# Editing a nanobody against a Pseudomonadota transporter

The target was a Pseudomonadota transporter, possibly just one domain of it.

Target sequence: MKKYVWAGLAALLISLSAQAKDVKVSDAWSRATAPGQDAGMLQAVITSKKDAKLVGASSKACASVELHSMVTEGGMMKMRQVEAIDLPAGEAVDLGAQGYHLMLIGLKKPLKEGKKVAVTLQLRQADGKMKKVKVSAKVRGMTDSKPQAKHEHMEQHKEMTQHEHMDMHEKMQH

Starting nanobody, numbered sequentially like the target: QVQLQESGGGLVQPGGSLRLSCAASGTDVEYSYLGWYRQAPGKERELVASIYGKDHTYYAESVEGRFTISRDNVKNTLYLQMNSLKPEDTAMYYCRDQFSGSWGQGTQVTVSS

This is the structural model for those sequences.
């Protein structure tokens, strides 16, 4: 009887570990920086089980991290610092596709291709609880481009989705 | 849609000057993270200078003190003033929106006697 009590406790710990994964971060990346360059950019996909806001970030690699949004005013995109980024429950928020990114200000060393940079995200959950999430972003080449057109809201515009799917199938067959 | 168009390249003698221009549309240069890159024959494209915010500028070591990045918010245009040009500065020069990754078409700078 006593030798099986620990198995029950181990199962409870597994359940707690599953609940601790309220926030998933994927596809975290940054661009390599040149020597002397003191600002970098980081993007990621963030999914929160509960309604939350990304309200800050920090990294040992830099002096500070700023949250930025690209907004459109008068037909022009503008980069503006924001206080928070909404993370609706269950929605994968691709920062880049949503017009957001993190600016790493005052880099202590260059970000080198093939390495990683660690960032800690600060989230405020809907109940007011603060949560810290550690992220390891892959550093890509300095001149790498992010594909921009893959998130063109195909789920919302079926006529565009149908046309683009047919074009993609023809390319794959050739 | 961010679109960038470079101009102002040309042939110049060593010690000469050129000013490159990058006309932007779809993005506001005052609130952007923009850079100048160059690619010499047989070499990889390299960052030369960048600017974001009020006065955050970067220069590659090879051009520091000779090149100046700037912008005109009224014309929505990025500039690269290049002074004391050397043959090693010969390259295709590109403007880039660092956030979106969009490139211009490039403008050729040739420094030759």
């Amino acid at each position: 009887m006593k030798k099986y009590v620990w198995a029950g406790l181990a199962a409870l710990l597994i359940s707690l570990s599953a609940q601790a994964k309220d926030v998933k971060v994927s596809d975290a990346w940054s661009r390599a920086t040149a020597p002397g360059q003191d600002a970098g950019m980081l993007q990621a996909v963030i999914t929160s089980k509960k309604d939350a806001k990304l309200v800050g970030a920090s990294s040992k690699a830099c002096a500070s991290v700023e949250l930025h949004s690209m907004v459109t005013e008068g037909g022009m995109m503008k980069m503006r610092q924001v206080e928070a980024i909404d993370l609706p429950a269950g929605e994968a928020v691709d920062l880049g596709a949503q017009g957001y990114h993190l600016m790493l200000i005052g880099l202590k060393k260059p970000l080198k291709e093939g390495k990683k940079v660690a960032v800690t995200l600060q989230l405020r959950q809907a109940d007011g609880k603060m949560k810290k999430v550690k992220v390891s972003a892959k550093v890509r080449g300095m001149t790498d481009s992010k594909p921009q057109a893959k998130h063109e809201h195909m789920e919302q515009h079926k006529e565009m989705t149908q046309h683009e799917h047919m074009d993609m199938h023809e390319k794959m067959q050739h | 849609q961010v679109q960038l168009q470079e101009s102002g390249g040309g042939l110049v003698q060593p010690g000469g000057s050129l000013r490159l221009s990058c006309a932007a549309s779809g993005t506001d240069v005052e609130y952007s993270y923009l850079g100048w890159y160059r690619q010499a024959p047989g070499k990889e494209r390299e960052l030369v200078a960048s600017i974001y915010g009020k006065d955050h500028t970067y220069y590659a070591e090879s051009v520091e003190g000779r090149f100046t990045i700037s912008r005109d918010n009224v014309k929505n245009t990025l500039y690269l003033q290049m002074n004391s040009l050397k043959p090693e500065d010969t390259a295709m020069y590109y403007c880039r929106d660092q956030f979106s990754g969009s490139w211009g078409q490039g403008t050729q700078v040739t420094v030759s006697s």

All structures and binding outcomes here were predicted by computation, not measured.

## Step 1: Y33V

Y33V, in the binder's CDR1, was predicted to weaken binding sharply. The tyrosine had hydrogen-bonded to the target's Q37 and A39 backbone while resting against M103. Valine is shorter and has no hydroxyl, which probably mattered, though the variant could not be placed reliably.

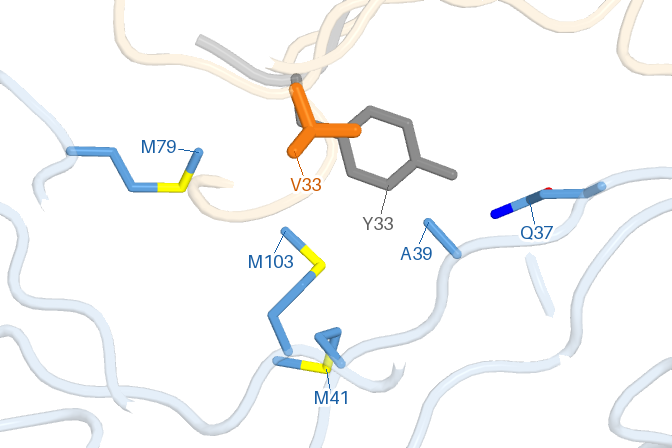
Y33V near target Q37, A39 and M103, with the old side chain gray, the new one orange and target residues blue. Dashes in these pictures mark polar contacts in a single prediction; only those that persist from model to model count as bonds in the text.

## Step 2: Y33N

With Y33N, predicted binding fell far below the starting design's, again without a trustworthy pose. Asparagine can form hydrogen bonds but lacks tyrosine's reach and ring, suggesting that polarity alone was insufficient.

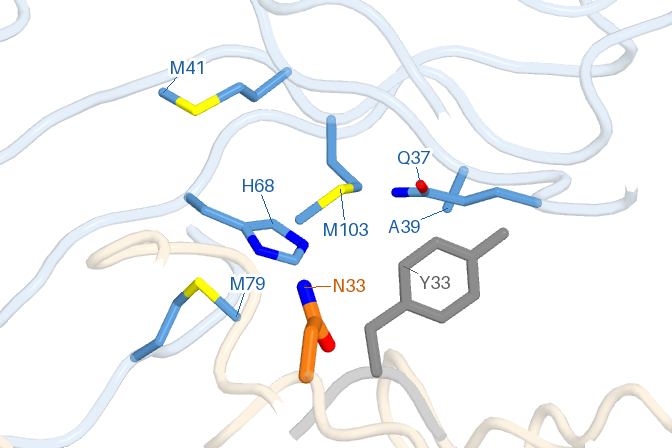
Y33N with target Q37, A39 and M103.

## Step 3: S32E

S32E, also in CDR1, was predicted to weaken binding. Serine had only grazed the target's M79. A longer, charged side chain may fit poorly there, but the variant's placement was too uncertain to tell.

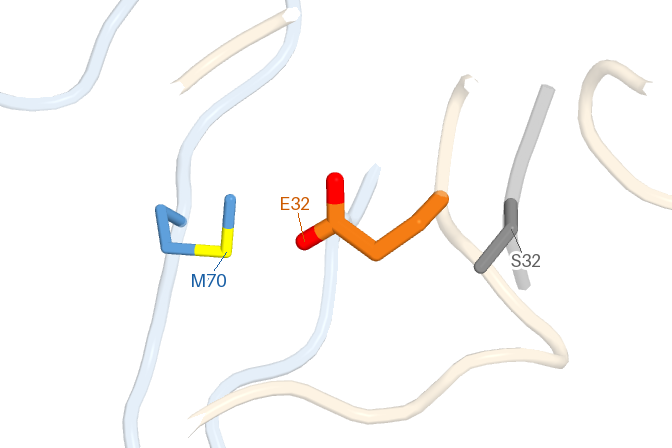
S32E with target M70.

## Step 4: S32T+Y52T

S32T+Y52T brought a large predicted loss of binding. The binder's Y52, in CDR2, had covered the target's M79, M103 and I105, a hydrophobic patch that threonine would struggle to span. With no dependable pose and paired edits, the cause stayed open.

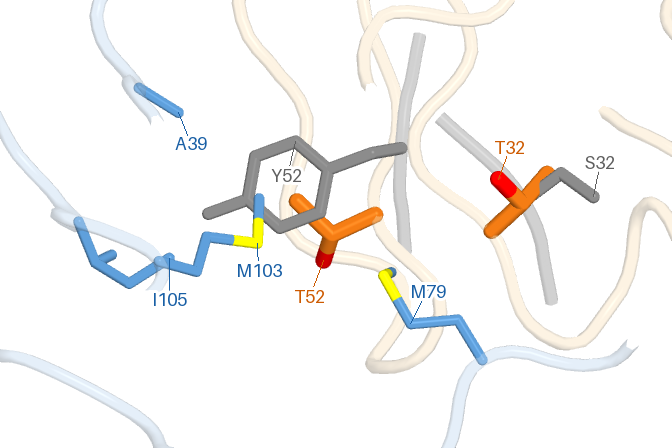
S32T+Y52T with target M79, M103 and I105.

## Step 5: Y52S+Y58W

Y52S+Y58W was predicted to weaken binding greatly. Serine removed the ring at 52, while bulkier tryptophan replaced a CDR2 tyrosine that had lain along the target's A34, G36 and Q37 and hydrogen-bonded to the P35 backbone. Either could have hurt, and no convincing pose emerged.

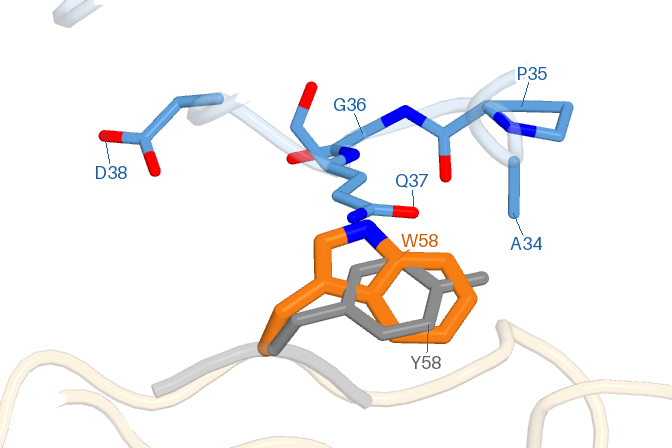
Y58W, with the variant laid onto the earlier design's pose, beside target A34 through D38.

## Step 6: Y52D

Y52D lowered predicted binding. The pose was uncertain, but a short, charged aspartate seems a poor substitute for a ring against the target's methionines and isoleucine. The starting design remained the running best.

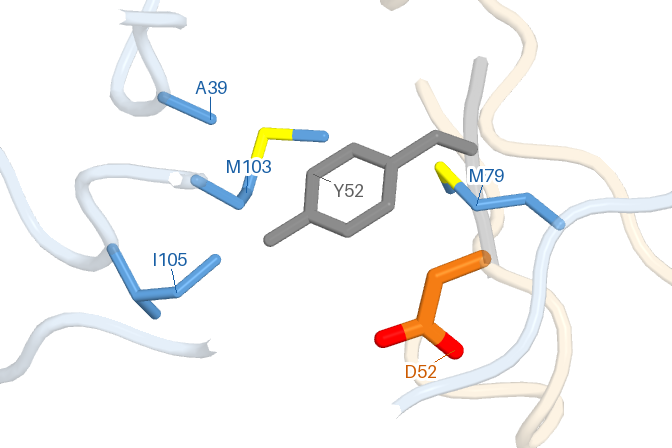
Y52D with target M79, M103 and I105.

## Step 7: G26I

G26I, in CDR1, was predicted to strengthen binding and became the running best. Glycine had offered only a backbone hydrogen bond to the target's M77. Isoleucine kept it and added side-chain contact with that methionine. This hydrophobic pairing apparently outweighed the loss of the bond between binder Y58 and target P35.

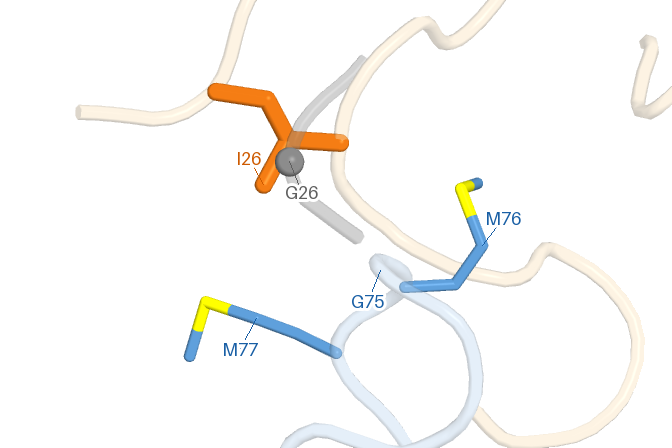
G26I with target G75, M76 and M77.

## Step 8: D28A+Y33V

For D28A+Y33V, predicted binding was much weaker than for the running best. In CDR1, D28 had formed a salt bridge with the target's K78 and a backbone bond with M77, whereas alanine merely brushed M79. Valine touched target Q37 but lost tyrosine's hydrogen bonds and M103 contact, and the binder shifted. Y33V had been costly alone, so it may explain much of the loss.

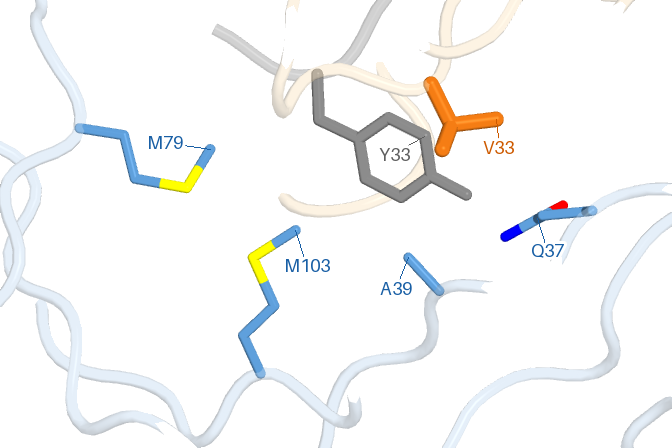
Y33V with target Q37, A39, M79 and M103.

## Step 9: F99I

F99I, in CDR3, was predicted to strengthen binding substantially and joined G26I in the running best. Phenylalanine had contacted the target's M70 and H101; isoleucine kept H101 and exchanged M70 for M79. The binder's Y52 also gained a hydrogen bond to target D38. A compact, branched hydrophobe may fit this pocket better than a ring.

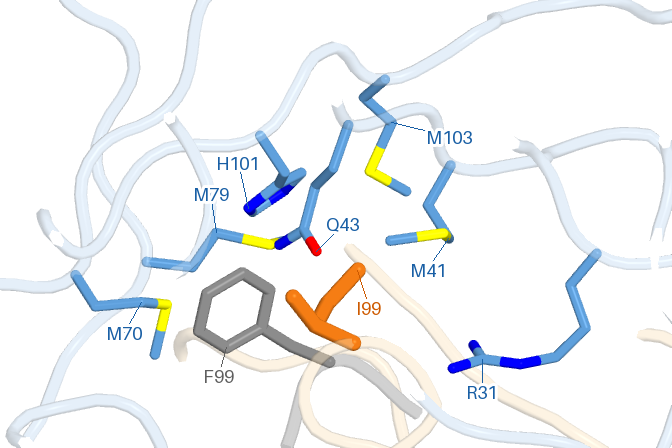
F99I with target M70, M79 and H101.

## Step 10: Y52L

Y52L was predicted to weaken binding. Leucine preserved contact with the target's M103 but gave up the D38 hydrogen bond and A39 contact, and the pose moved. Hydrophobicity seemed to supply only part of what tyrosine offered.

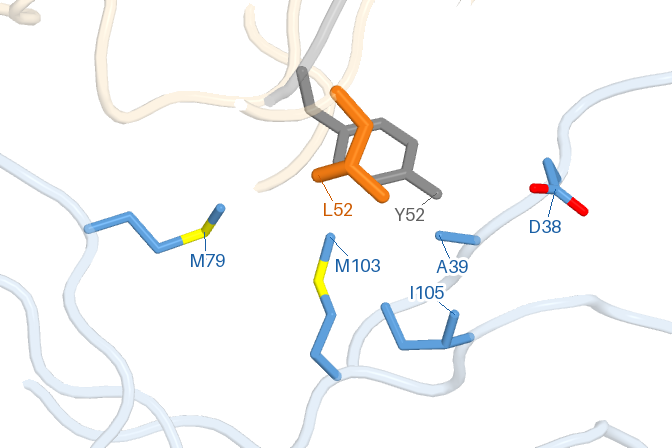
Y52L with target D38, A39 and M103.

## Step 11: I99L

Predicted binding dropped steeply with I99L. Leucine still met the target's M79 and H101, and added a backbone bond to R31, so its own contacts did not explain the drop. The binder shifted, however, breaking hydrogen bonds from its Y52 to target D38 and from its R96 to target T143. Where the side chain branches may affect how the whole nanobody sits.

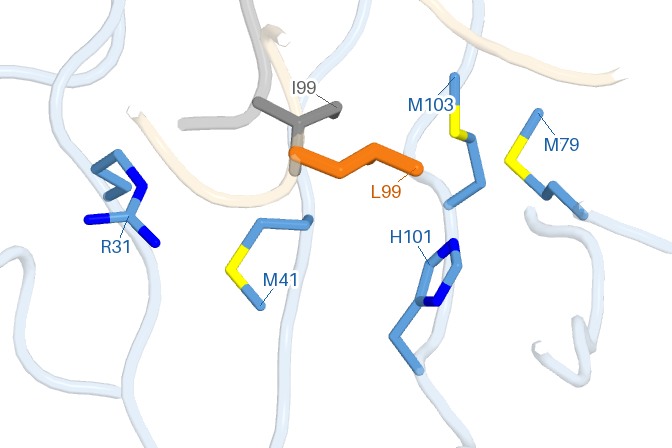
I99L with target R31, M79 and H101.

## Step 12: D28I+Q98E

D28I+Q98E was predicted to strengthen binding, and both edits entered the running best. Isoleucine 28 had no persistent target contact, but CDR1 resettled: binder T27 took over the backbone bond to target M77 and the contact with K78, while binder I26 reached target M70. In CDR3, E98 kept glutamine's backbone bond to target R31. Its negative charge might suit that arginine, but no salt bridge appeared, and neither edit was tested alone.

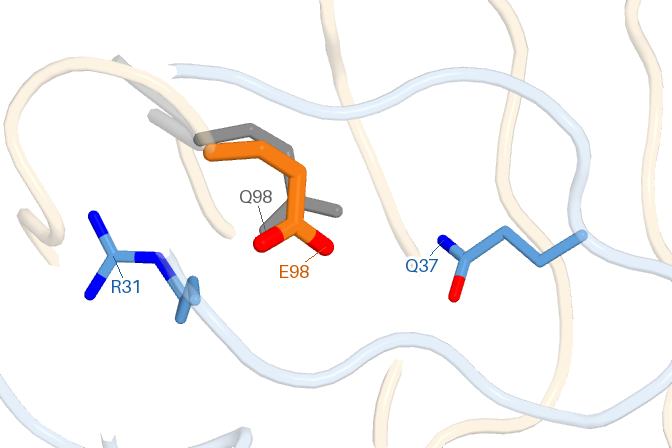
Q98E with target R31 and Q37.

## Step 13: Y33G+Y58R

Y33G+Y58R led to far weaker predicted binding. Glycine lost the hydrogen bonds to the target's Q37 and A39 and hardly reached M103. Arginine traded tyrosine's contacts with target A34, G36 and Q37 for a salt bridge to D38. The pose shifted, and the new charge pair evidently could not offset removing both rings.

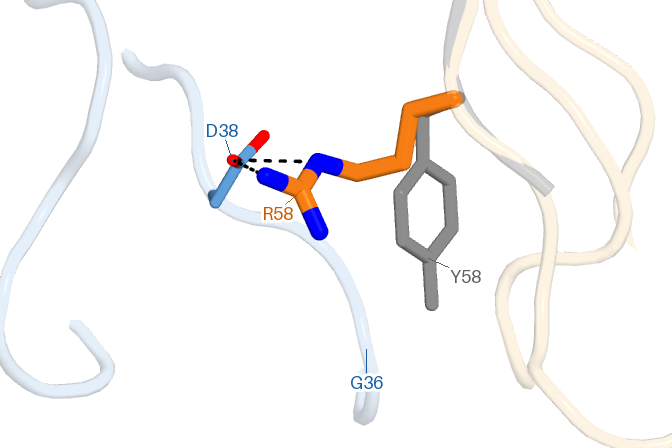
Y58R, with the old binder laid onto the new pose, beside target G36 and D38.

## Step 14: Y58L

Y58L was predicted to weaken binding considerably. Leucine retained the target's Q37 but lost A34 and G36. As the binder moved, its framework residues Y37 and L47 left target T143 and M142. The flat ring probably helped position the nanobody by lying along the target loop.

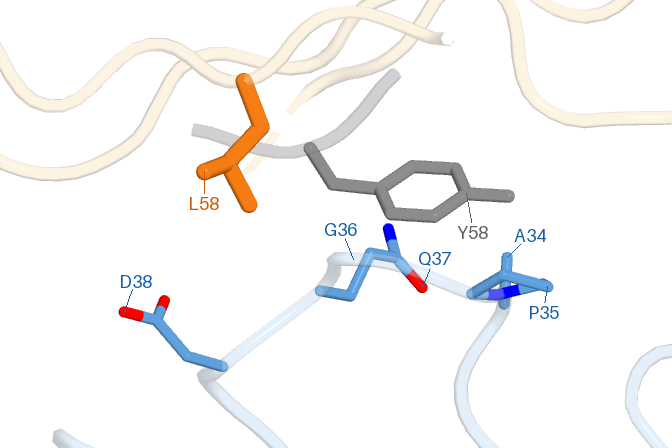
Y58L with target A34, G36 and Q37.

## Step 15: R96Q

R96Q, in CDR3, caused a large fall in predicted binding. Despite the like charge, arginine had rested against the target's R31, and it hydrogen-bonded to the backbone of M142, T143 and D144. Glutamine held no lasting contact, and the pose changed. Arginine's length and hydrogen-bond donors seemed worth any repulsion.

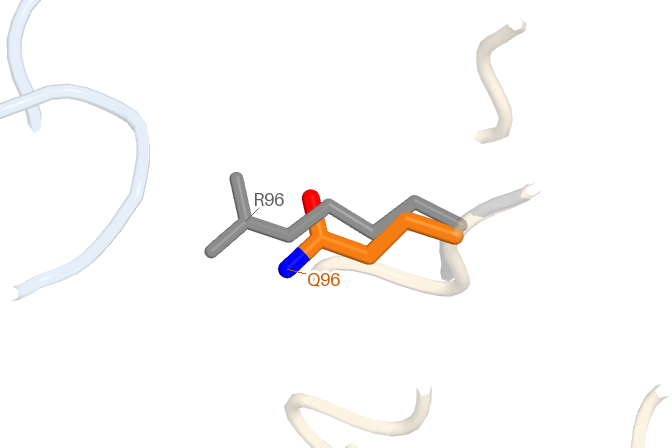
R96Q, with the old binder laid onto the new pose and no target residue close enough to draw.

## Step 16: S50G+R96Q

S50G+R96Q was predicted to bind much more weakly than the running best. Glycine removed a CDR2 hydrogen bond to the target's Q37, and glutamine again lost arginine's contacts. The displaced binder also lost Y33's hydrogen bonds. Since R96Q was so costly alone, glycine's share was unclear.

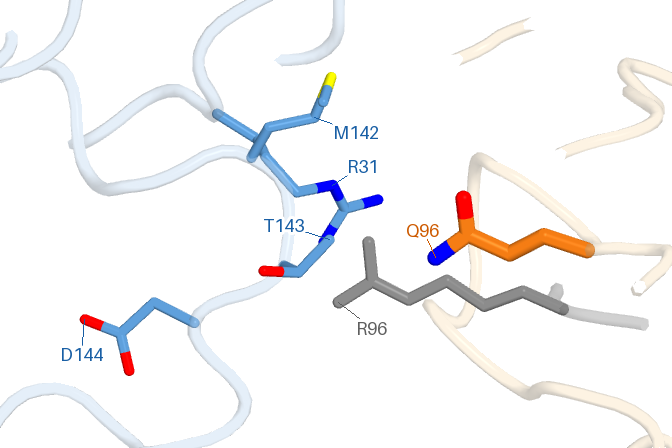
R96Q with target R31, M142, T143 and D144.

## Step 17: S50E

S50E was predicted to weaken binding markedly. Glutamate kept a hydrogen bond to the target's Q37 and added contact with it, but binder Y37 and L47 lost target T143 and M142. Extra bulk or charge may have disturbed those neighboring framework contacts.

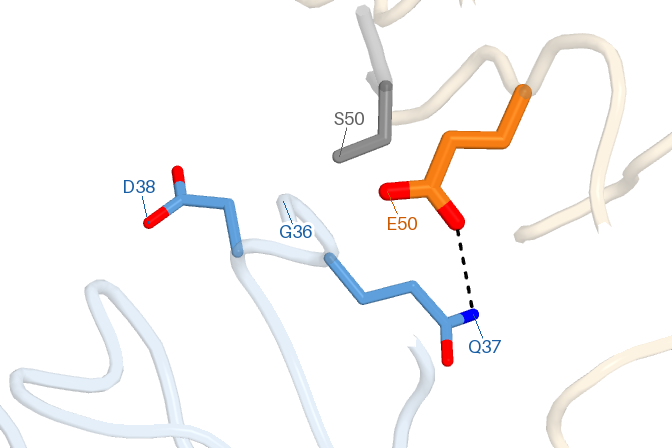
S50E with target G36, Q37 and D38.

## Step 18: S50D+Y52N

With S50D+Y52N, predicted binding weakened severely. Aspartate lost the bond to the target's Q37 and only skimmed A34 and P35. Y52 had by now been contacting target A39, M103 and I105 and hydrogen-bonding to E66 and H68; asparagine sustained none of this. The pose shifted, and either edit could have contributed.

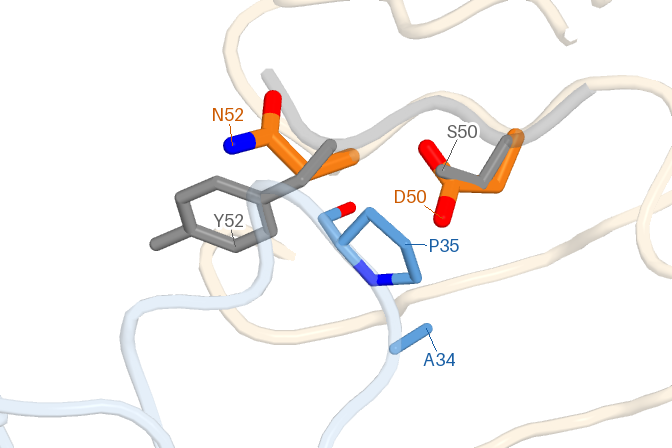
S50D+Y52N, with the old binder laid onto the new pose, beside target A34 and P35.

## The resulting design

The overall best carried G26I+D28I+Q98E+F99I. It had a confidently modelled interface and was predicted to bind far more strongly than the starting nanobody.

Final sequence: QVQLQESGGGLVQPGGSLRLSCAASITIVEYSYLGWYRQAPGKERELVASIYGKDHTYYAESVEGRFTISRDNVKNTLYLQMNSLKPEDTAMYYCRDEISGSWGQGTQVTVSS

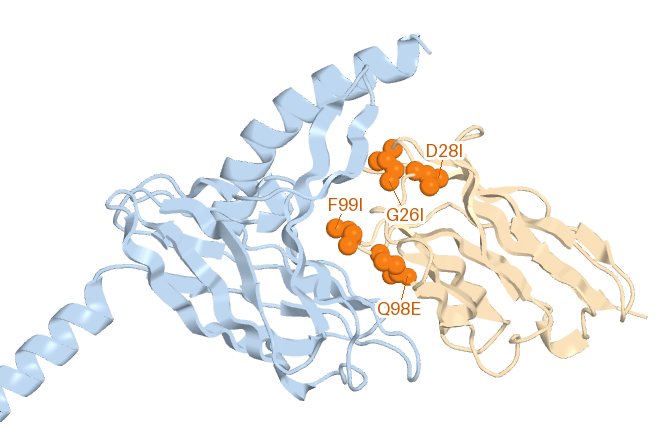
The final complex, with the target pale blue, the binder pale orange and side chains that differ from the start as orange spheres.

## What this target wants

The predictions favor hydrophobic side chains against the target's methionine-rich strands. Isoleucine at binder position 26 met M70 and M77, beside a CDR1 backbone bond to M77. Isoleucine at 99 ended up against target M41 and H101, and outperformed both phenylalanine and leucine. I28 and E98 were favored as a pair, with their separate contributions unknown.

They also favor tyrosines at binder positions 33, 52 and 58. Y33 and Y52 combined hydrogen bonding with cover for target M103, while Y58 lay along the target's A34 to Q37 loop. A small serine at 50 bonded to target Q37. Arginine at 96 gripped the target's M142 to D144 backbone, with binder Y37, L47 and W103 supporting that stretch.

The predictions argue against shrinking those tyrosines, shortening R96, or placing acidic side chains at binder positions 32, 50 or 52. A new contact was no guarantee of progress, especially when established ones were lost elsewhere.